# Designing a minibinder against an HNH endonuclease

The target was an HNH endonuclease from Enterobacteriaceae, possibly a single domain of the protein.

Target sequence: MKPWHEDVRRYFAEHLIYDESSDSLCWSDGESVTINTDDYGNKTFNIGRYTFYVKYVVWFLYHGYQSNKQIIHRNGNRADTRPKNLMQVRDFKRN

Starting binder sequence: SEYEEVRRLMREGNDEELAEAIKKVLLKMVKELKEKDPKKGEELEREIKKAKNLPELRVVFREVLKGSHRKEHRKLAFLILLYFLEKEEEQ

Here is the predicted structure of the unmutated complex.
């Protein structure tokens, strides 16, 4: 996965709020983020033609950095993007 | 909506039409900045009006975005940001 530009990370940090109790993203003014599901069951959202995976955005908002590793779902439910359900896959190339 | 019009122009319009639409958005965004920092806002307004094309608007847009926190433009501003970042990568 490509690193986001710093301006994109700043935009996410400034304008999105993640609520862990509901596993939901909202814009900072309270408007819900419109969520889609890709062909594999992953949650996404769009800004025009640009697609973002909710799990990567949630990871960034919760941990404070963008994951450089693949994120998988512990319970196998790809719609469940709670941080406790997300794990990074080890990158053996870097060892 | 203005968001949907810009989105359509990014897909179907020519660069001149898109530049005009983005210029209008930037002028609206800079009005907020002029209330908080009149000197900087007036400077950016002049730069927006001077910009002739998308590459020039890209430069000014980054400065306007740094100063703007107005909620009603946030989604459209993000769309424009992503578009300009994509075009930078193509160059």
């Amino acid at each position: 996965m490509k690193p986001w530009h710093e301006d994109v990370r700043r935009y996410f940090a400034e304008h999105l709020i993640y609520d862990e109790s509901s596993d939901s993203l909202c814009w900072s003014d309270g408007e819900s983020v419109t969520i889609n599901t890709d062909d594999y069951g992953n949650k996404t959202f769009n800004i025009g033609r640009y697609t973002f995976y909710v799990k990567y955005v949630v990871w960034f908002l919760y941990h404070g950095y963008q994951s450089n590793k693949q994120i998988i779902h512990r319970n196998g439910n790809r719609a469940d993007t709670r941080p406790k359900n997300l794990m990074q896959v080890r990158d053996f190339k870097r060892n | 909506s203005e968001y949907e019009e810009v989105r359509r122009l990014m897909r179907e319009g020519n660069d001149e039409e898109l530049a005009e639409a983005i210029k209008k958005v930037l002028l609206k965004m800079v009005k907020e900045l002029k209330e908080k920092d009149p000197k900087k806002g007036e400077e950016l307004e002049r730069e927006i009006k001077k910009a002739k094309n998308l590459p020039e608007l890209r430069v000014v847009f980054r400065e306007v975005l740094k100063g703007s926190h107005r909620k009603e433009h946030r989604k459209l501003a993000f769309l424009i940001l992503l578009y300009f970042l994509e075009k930078e990568e193509e160059q």

All structures and binding effects described here were predicted by computation, not measured.

## Trial 1: Y83→F

Y83, in the binder's fifth helix, only grazed target R49 and Y50. Changing it to phenylalanine left the ranking about the same, and the parent sequence was kept. F83 was just as peripheral, so the hydroxyl probably contributed little.

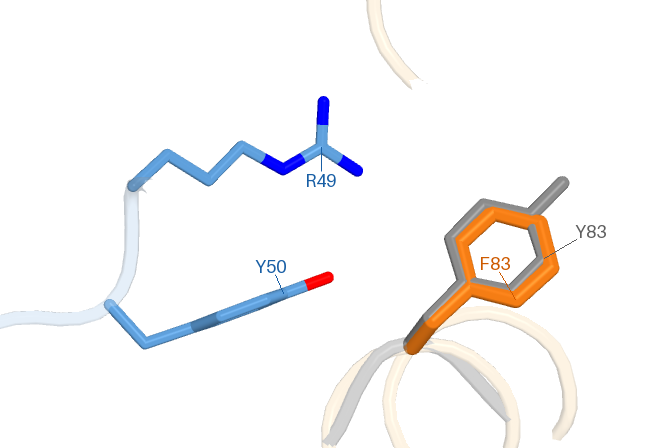
Y83→F beside target R49 and Y50, with the old side chain in gray, the new one in orange and target residues in blue. Throughout, dashed lines are the polar contacts of just the one model drawn; a bond that most other predictions lack is treated as absent in the text.

## Trial 2: L79→V

Binder L79, in the same helix, rested against target I47 and Y50. The valine variant ranked far worse and could not be placed reliably on the target. Valine is shorter and less suited to helices, and either property may have hurt.

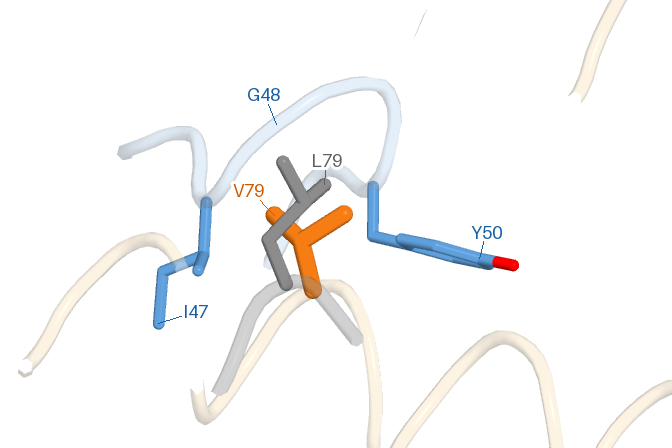
L79→V with target I47, G48 and Y50.

## Trial 3: K71→P and L85→V

Binder K71, in the loop before helix 5, touched target D29, while L85 within that helix lay against target H5. The double mutant ranked better and became the parent sequence.

P71 and V85 kept those partners. Elsewhere, binder H69 gained a hydrogen bond to target Y11, binder R74 and L82 settled against target Y11 and V8 respectively, and binder F78 lost touch with target F52. A stiffer loop or a smaller side chain at 85 may have seated the helix better, but neither mutation was tested alone.

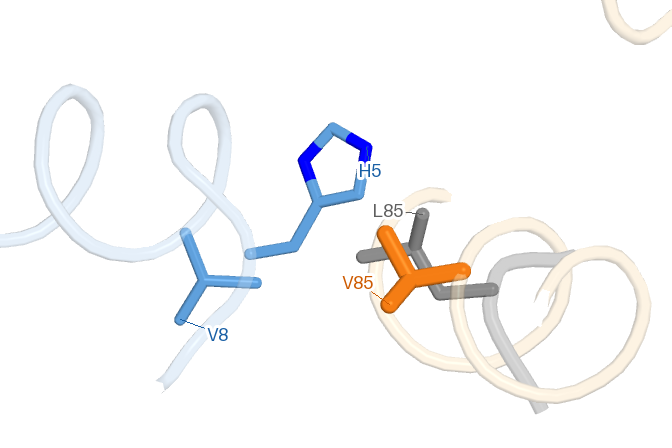
L85→V with target H5 and V8.

## Trial 4: K75→R, F78→Y and L81→V

All three sites lay in binder helix 5. K75 brushed target I47, F78 nestled among target V8, Y11, F12 and I47, and L81 leaned on target D7 and Y11. This variant ranked far worse, with no dependable binding mode predicted. Burying a hydroxyl at 78 or shortening residue 81 could have been costly, though the mutations could not be separated.

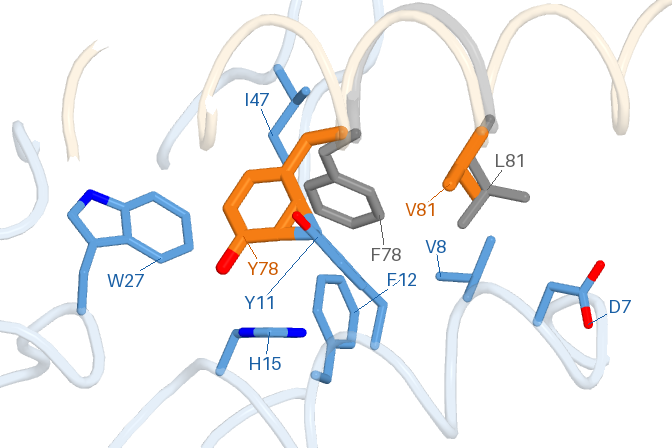
F78→Y and L81→V with target D7, V8, Y11, F12 and I47.

## Trial 5: V85→Q

Binder V85 sat against target H5. With glutamine there, the design ranked far worse. Q85 still reached that histidine, but the hydrogen bond from binder H69 to target Y11 disappeared. The site may prefer a nonpolar side chain, although the contacts hardly explained so large a drop.

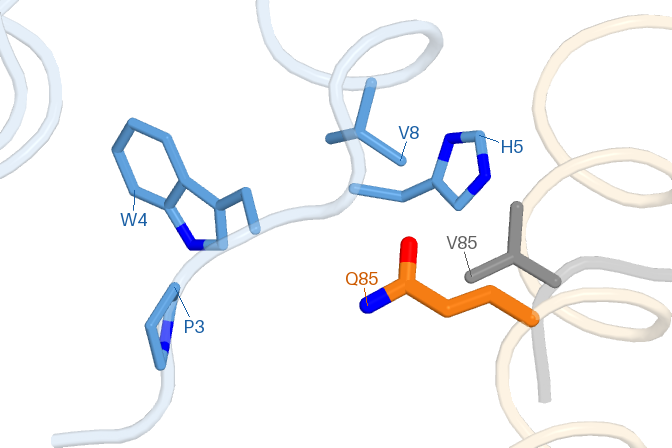
V85→Q with target P3, W4, H5 and V8.

## Trial 6: E88→V

Binder E88, late in helix 5, made only a glancing contact with target H5. Valine brought no real change in rank and was not carried forward. V88 had no lasting target partner, suggesting that this position lay outside the working interface.

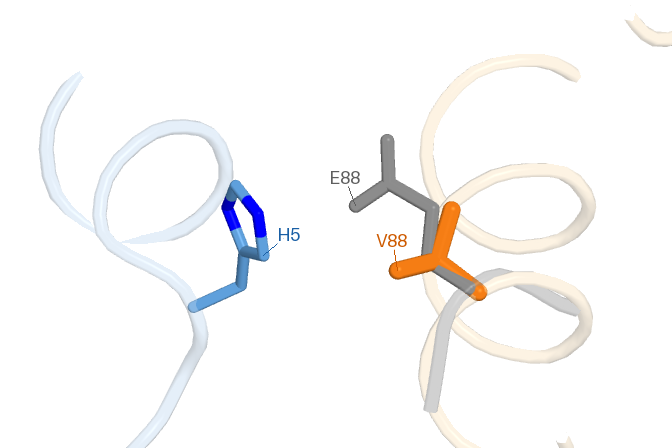
E88→V near target H5.

## Trial 7: Y3→L, R74→K and Y83→F

Y3, in binder helix 1, hydrogen-bonded to the backbone of target G48. R74, in helix 5, formed salt bridges with target D29 and E31, lay against target Y11, H15 and W27, and made a backbone hydrogen bond to that tyrosine. Y83 remained at the rim. Together, the mutations ranked worse.

L3 lost hold of the target, and F83 stayed marginal. K74 kept only the backbone bond and a contact with target D29, while binder K75 picked up target W27 and E31. Since Y83→F alone had been neutral, the losses at 3 or 74 were the likelier cause.

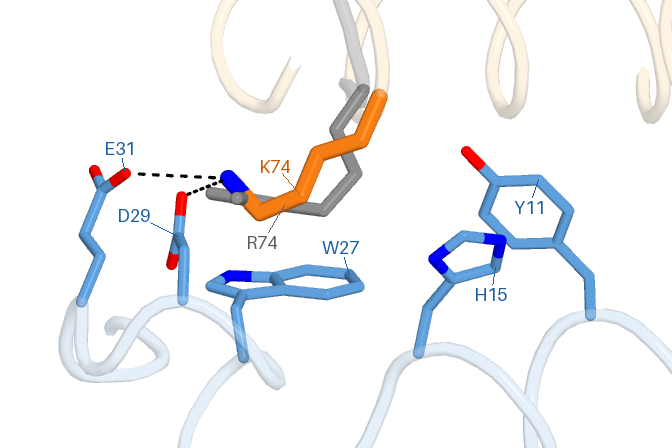
R74→K with target Y11, H15, W27, D29 and E31.

## Trial 8: E86→D

Binder E86, in helix 5, formed a salt bridge with target R49 and both touched and hydrogen-bonded to target Y50. Aspartate ranked worse. D86 retained all these interactions, and binder K87 even ceased to crowd the like charge of target R49. The contacts did not explain the decline, though aspartate's shorter reach or weaker helix preference might.

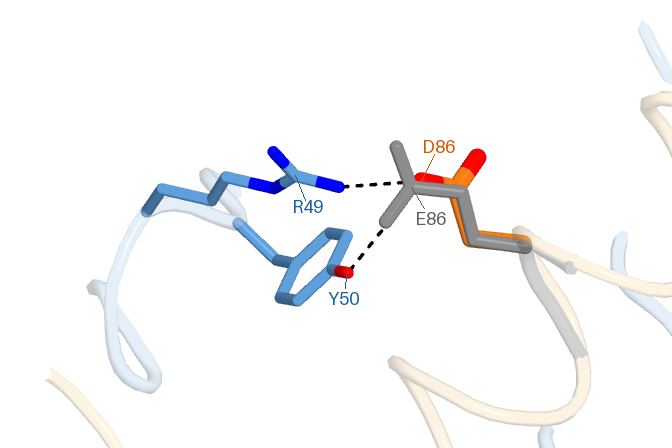
E86→D with target R49 and Y50.

## Trial 9: L65→A and L82→I

L65, in binder helix 4, touched target Y11, and L82, in helix 5, fitted among target V8, I47, Y50 and F52. The pair of mutations ranked far worse.

The binder shifted, leaving A65 skimming target H15 and I82 against target Y50 alone. Binder Y3 and R7 left target G48, and binder R7 and R62 approached the positive target residues R49 and R10. Lost bulk at 65 or altered branching at 82 probably spoiled the hydrophobic fit.

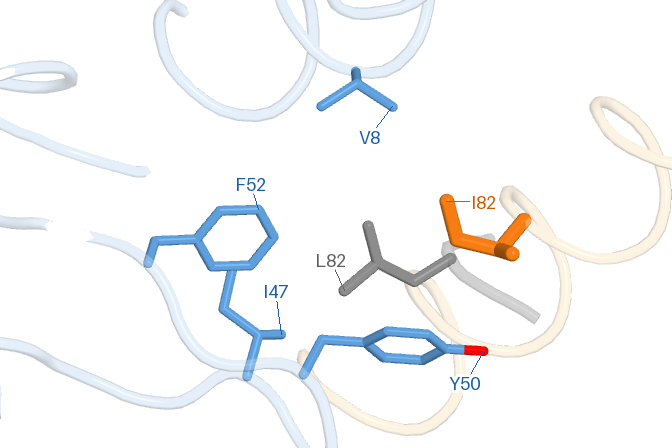
L82→I with target V8, I47, Y50 and F52.

## Trial 10: F78→T

Binder F78 occupied the hydrophobic patch of target V8, Y11, F12 and I47. Threonine ranked far worse, and the predicted complex became too uncertain to read. A small polar side chain probably left the patch poorly filled.

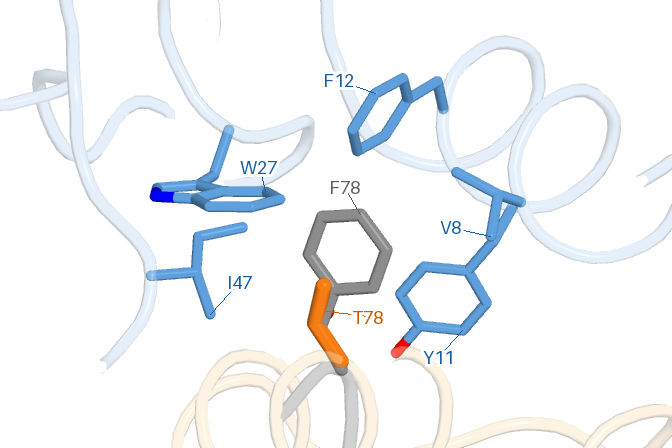
F78→T with target V8, Y11, F12, W27 and I47.

## Trial 11: Y83→L, E86→W and E88→N

Binder Y83 and E88 sat on the fringe, while E86 made its polar links to target R49 and Y50. The combination ranked far worse.

W86 lay against target W4, Y50 and F52, N88 made a backbone hydrogen bond to target K2, and L83 only brushed target Y50. The added aromatic contact apparently could not replace the glutamate's salt bridge and hydrogen bond, though the other mutations may have contributed.

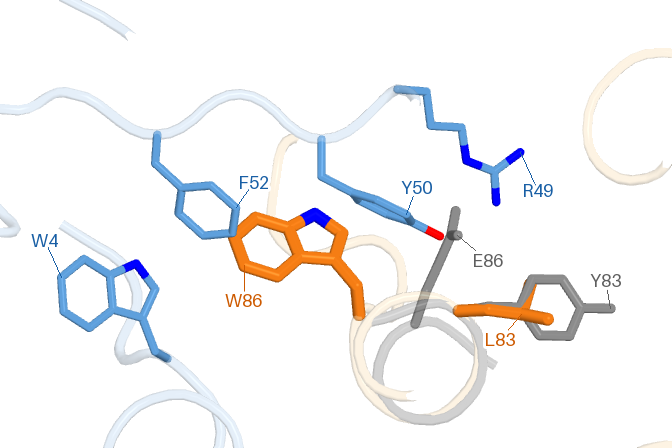
E86→W and Y83→L with target W4, R49, Y50 and F52.

## Trial 12: R74→Y, L81→S and V85→I

Binder R74 paired with target D29 and E31 beside the target's Y11, H15 and W27. Binder L81 covered target D7 and Y11, and V85 met target H5. These substitutions ranked far worse.

Y74 kept the aromatic neighbors and hydrogen-bonded to target D29 but gave up the salt bridges, although binder K75 took over target E31. I85 still met target H5, whereas S81 no longer engaged the target. Lost hydrophobic cover at 81 was one plausible cause.

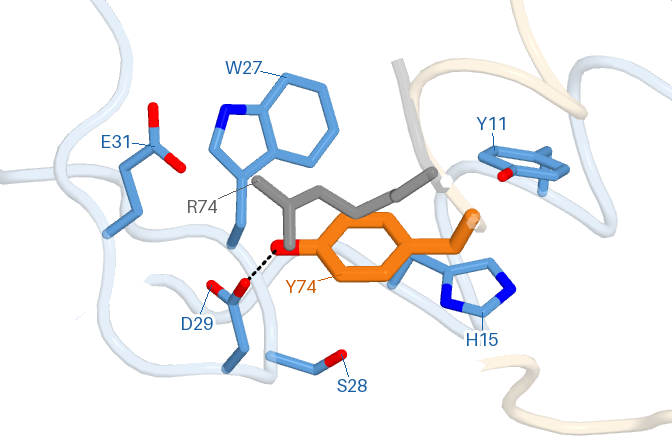
R74→Y with target Y11, H15, W27, D29 and E31.

## Trial 13: R74→Y and F78→I

Binder R74 bridged to the acidic target loop at D29 and E31, and F78 filled the neighboring hydrophobic patch. This pair ranked about level with the parent sequence, which stayed in place.

Y74 hydrogen-bonded to target H15 and touched target W27, while I78 contacted target Y11, F12 and I47. Neither the salt bridges at 74 nor a ring at 78 seemed essential, although opposing effects may have canceled. This also cast more suspicion on L81→S or V85→I in trial 12.

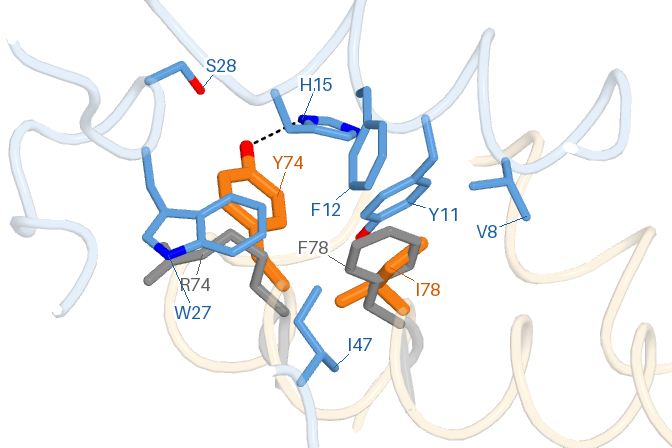
F78→I and R74→Y with target V8, Y11, F12, H15, W27 and I47.

## Trial 14: F78→L

Binder F78 still lay among target V8, Y11, F12 and I47. Leucine ranked better, and this variant became the parent sequence. L78 gave up target V8 but held the rest. The patch seemed to need a sizable nonpolar group, and flexible, helix-friendly leucine may have fitted more comfortably than a rigid ring.

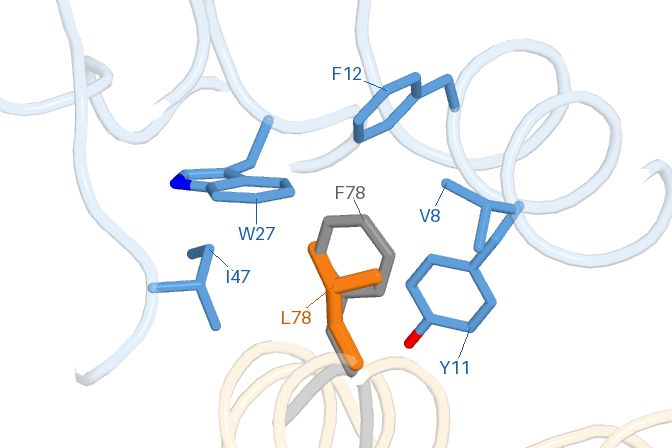
F78→L with target V8, Y11, F12, W27 and I47.

## Trial 15: V25→I, L65→V and Y83→K

V25, in binder helix 2, had no regular target partner. Binder L65 rested on target Y11, and Y83 skirted target R49 and Y50. The triple mutant ranked worse.

I25 remained out of contact, V65 scarcely reached target Y11, and binder H69 lost that tyrosine too. K83 placed a positive charge near target R49. Repulsion or thinner cover of the tyrosine may have outweighed a new salt bridge between binder R58 and target D7.

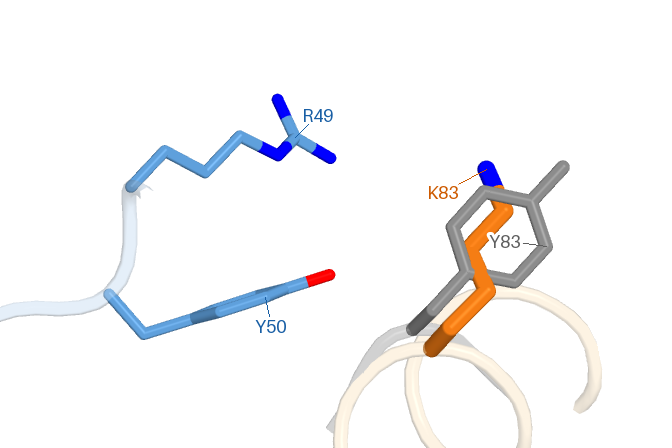
Y83→K with target R49 and Y50.

## Trial 16: L79→F, L81→E and E86→L

Binder L79 contacted target I47 and Y50, L81 contacted target D7, V8 and Y11, and E86 linked target R49 and Y50. The resulting design ranked far worse.

The binder moved, bringing F79 against target W27 and I47, and L86 onto target V8, I47, Y50 and F52. E81 kept only target Y11. The binder also lost its contacts with target G48 and the salt bridge from its R62 to target D7. Rearranging the helix's charged and nonpolar residues probably disrupted its alignment with the target.

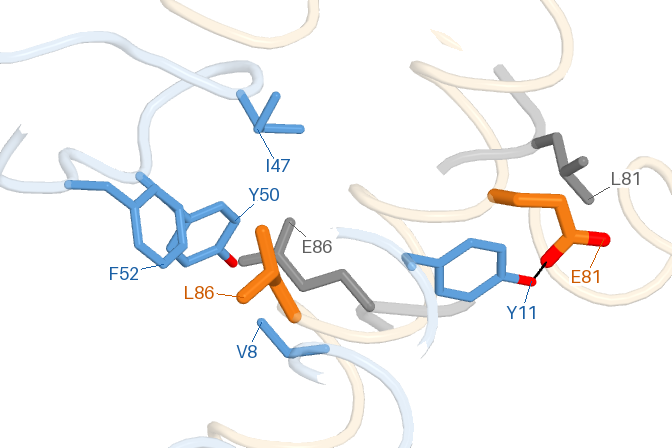
E86→L and L81→E with target V8, Y11, I47, Y50 and F52, the old binder overlaid on the new pose.

## Trial 17: R7→K

Binder R7, in helix 1, lay against target G48. Lysine ranked essentially the same and was not adopted. K7 preserved the contact, which apparently needed nothing specific to arginine.

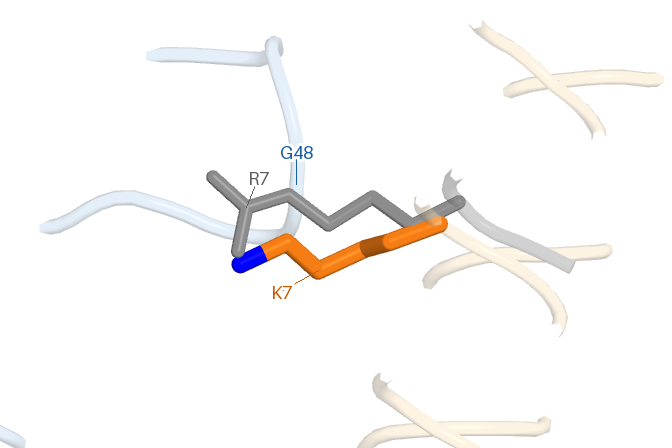
R7→K beside target G48.

## Trial 18: R74→K, A77→K and Y83→F

Binder R74 touched target Y11, H15 and W27, with a backbone hydrogen bond to the tyrosine and a salt bridge to target D29. Binder A77, also in helix 5, touched target Y11, and Y83 sat at the edge. This set ranked better and became the parent sequence.

K74 kept the backbone bond and formed salt bridges with both target D29 and E31, and binder K75 also paired with the latter. K77 lay along target Y11, F83 stayed peripheral, and binder H69 switched from target Y11 to E14. Better charge pairing may have helped, but no single mutation could be credited. R74→K and Y83→F had also appeared in trial 7, so the outcome probably depended on context, such as keeping binder Y3 or having K77 and L78.

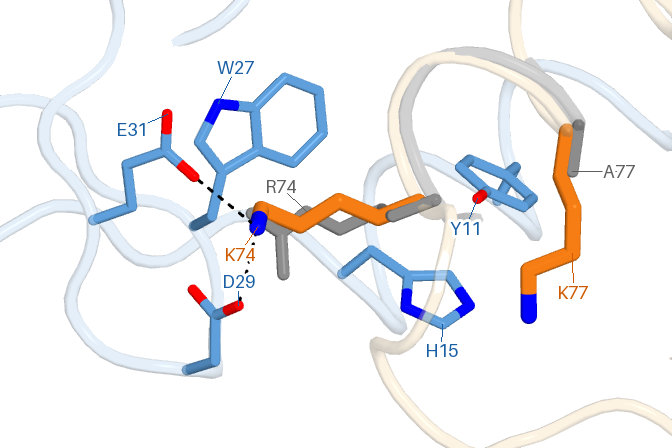
R74→K and A77→K with target Y11, H15, W27, D29 and E31.

## What the target wants from a binder

The best design carried K71→P, R74→K, A77→K, F78→L, Y83→F and L85→V. It ranked far better than the start, with a confidently predicted interface.

Final binder sequence: SEYEEVRRLMREGNDEELAEAIKKVLLKMVKELKEKDPKKGEELEREIKKAKNLPELRVVFREVLKGSHRPEHKKLKLLILLFFVEKEEEQ

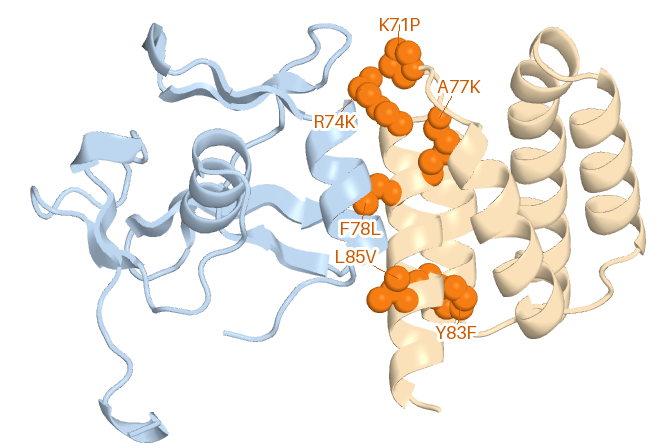
The whole final complex, with the target in pale blue, the binder in pale orange and side chains that differ from the start as orange spheres.

The predictions favored a nonpolar face on binder helix 5, covering target V8, Y11, F12, I47, Y50 and F52. Leucine did best at binder 78, and every variant replacing L79, L81 or L82 ranked far worse, though only L79 was tested alone. Leucine at binder 65 and valine at 85 suited target Y11 and H5, respectively.

Around this core, the predictions favored complementary polar groups: binder lysines 74 and 75 toward target D29 and E31, and glutamate 86 toward target R49 and Y50. The best design also kept binder Y3 bonded to the backbone of target G48, and binder R62 and E89 paired with target D7 and K2. Binder positions 7, 83 and 88 tolerated lysine, phenylalanine and valine, respectively.

The predictions argued against polar residues at binder 78, 81 or 85, shorter side chains at 65 or 79, replacing the glutamate at 86 and, more tentatively, adding positive charge near target R49.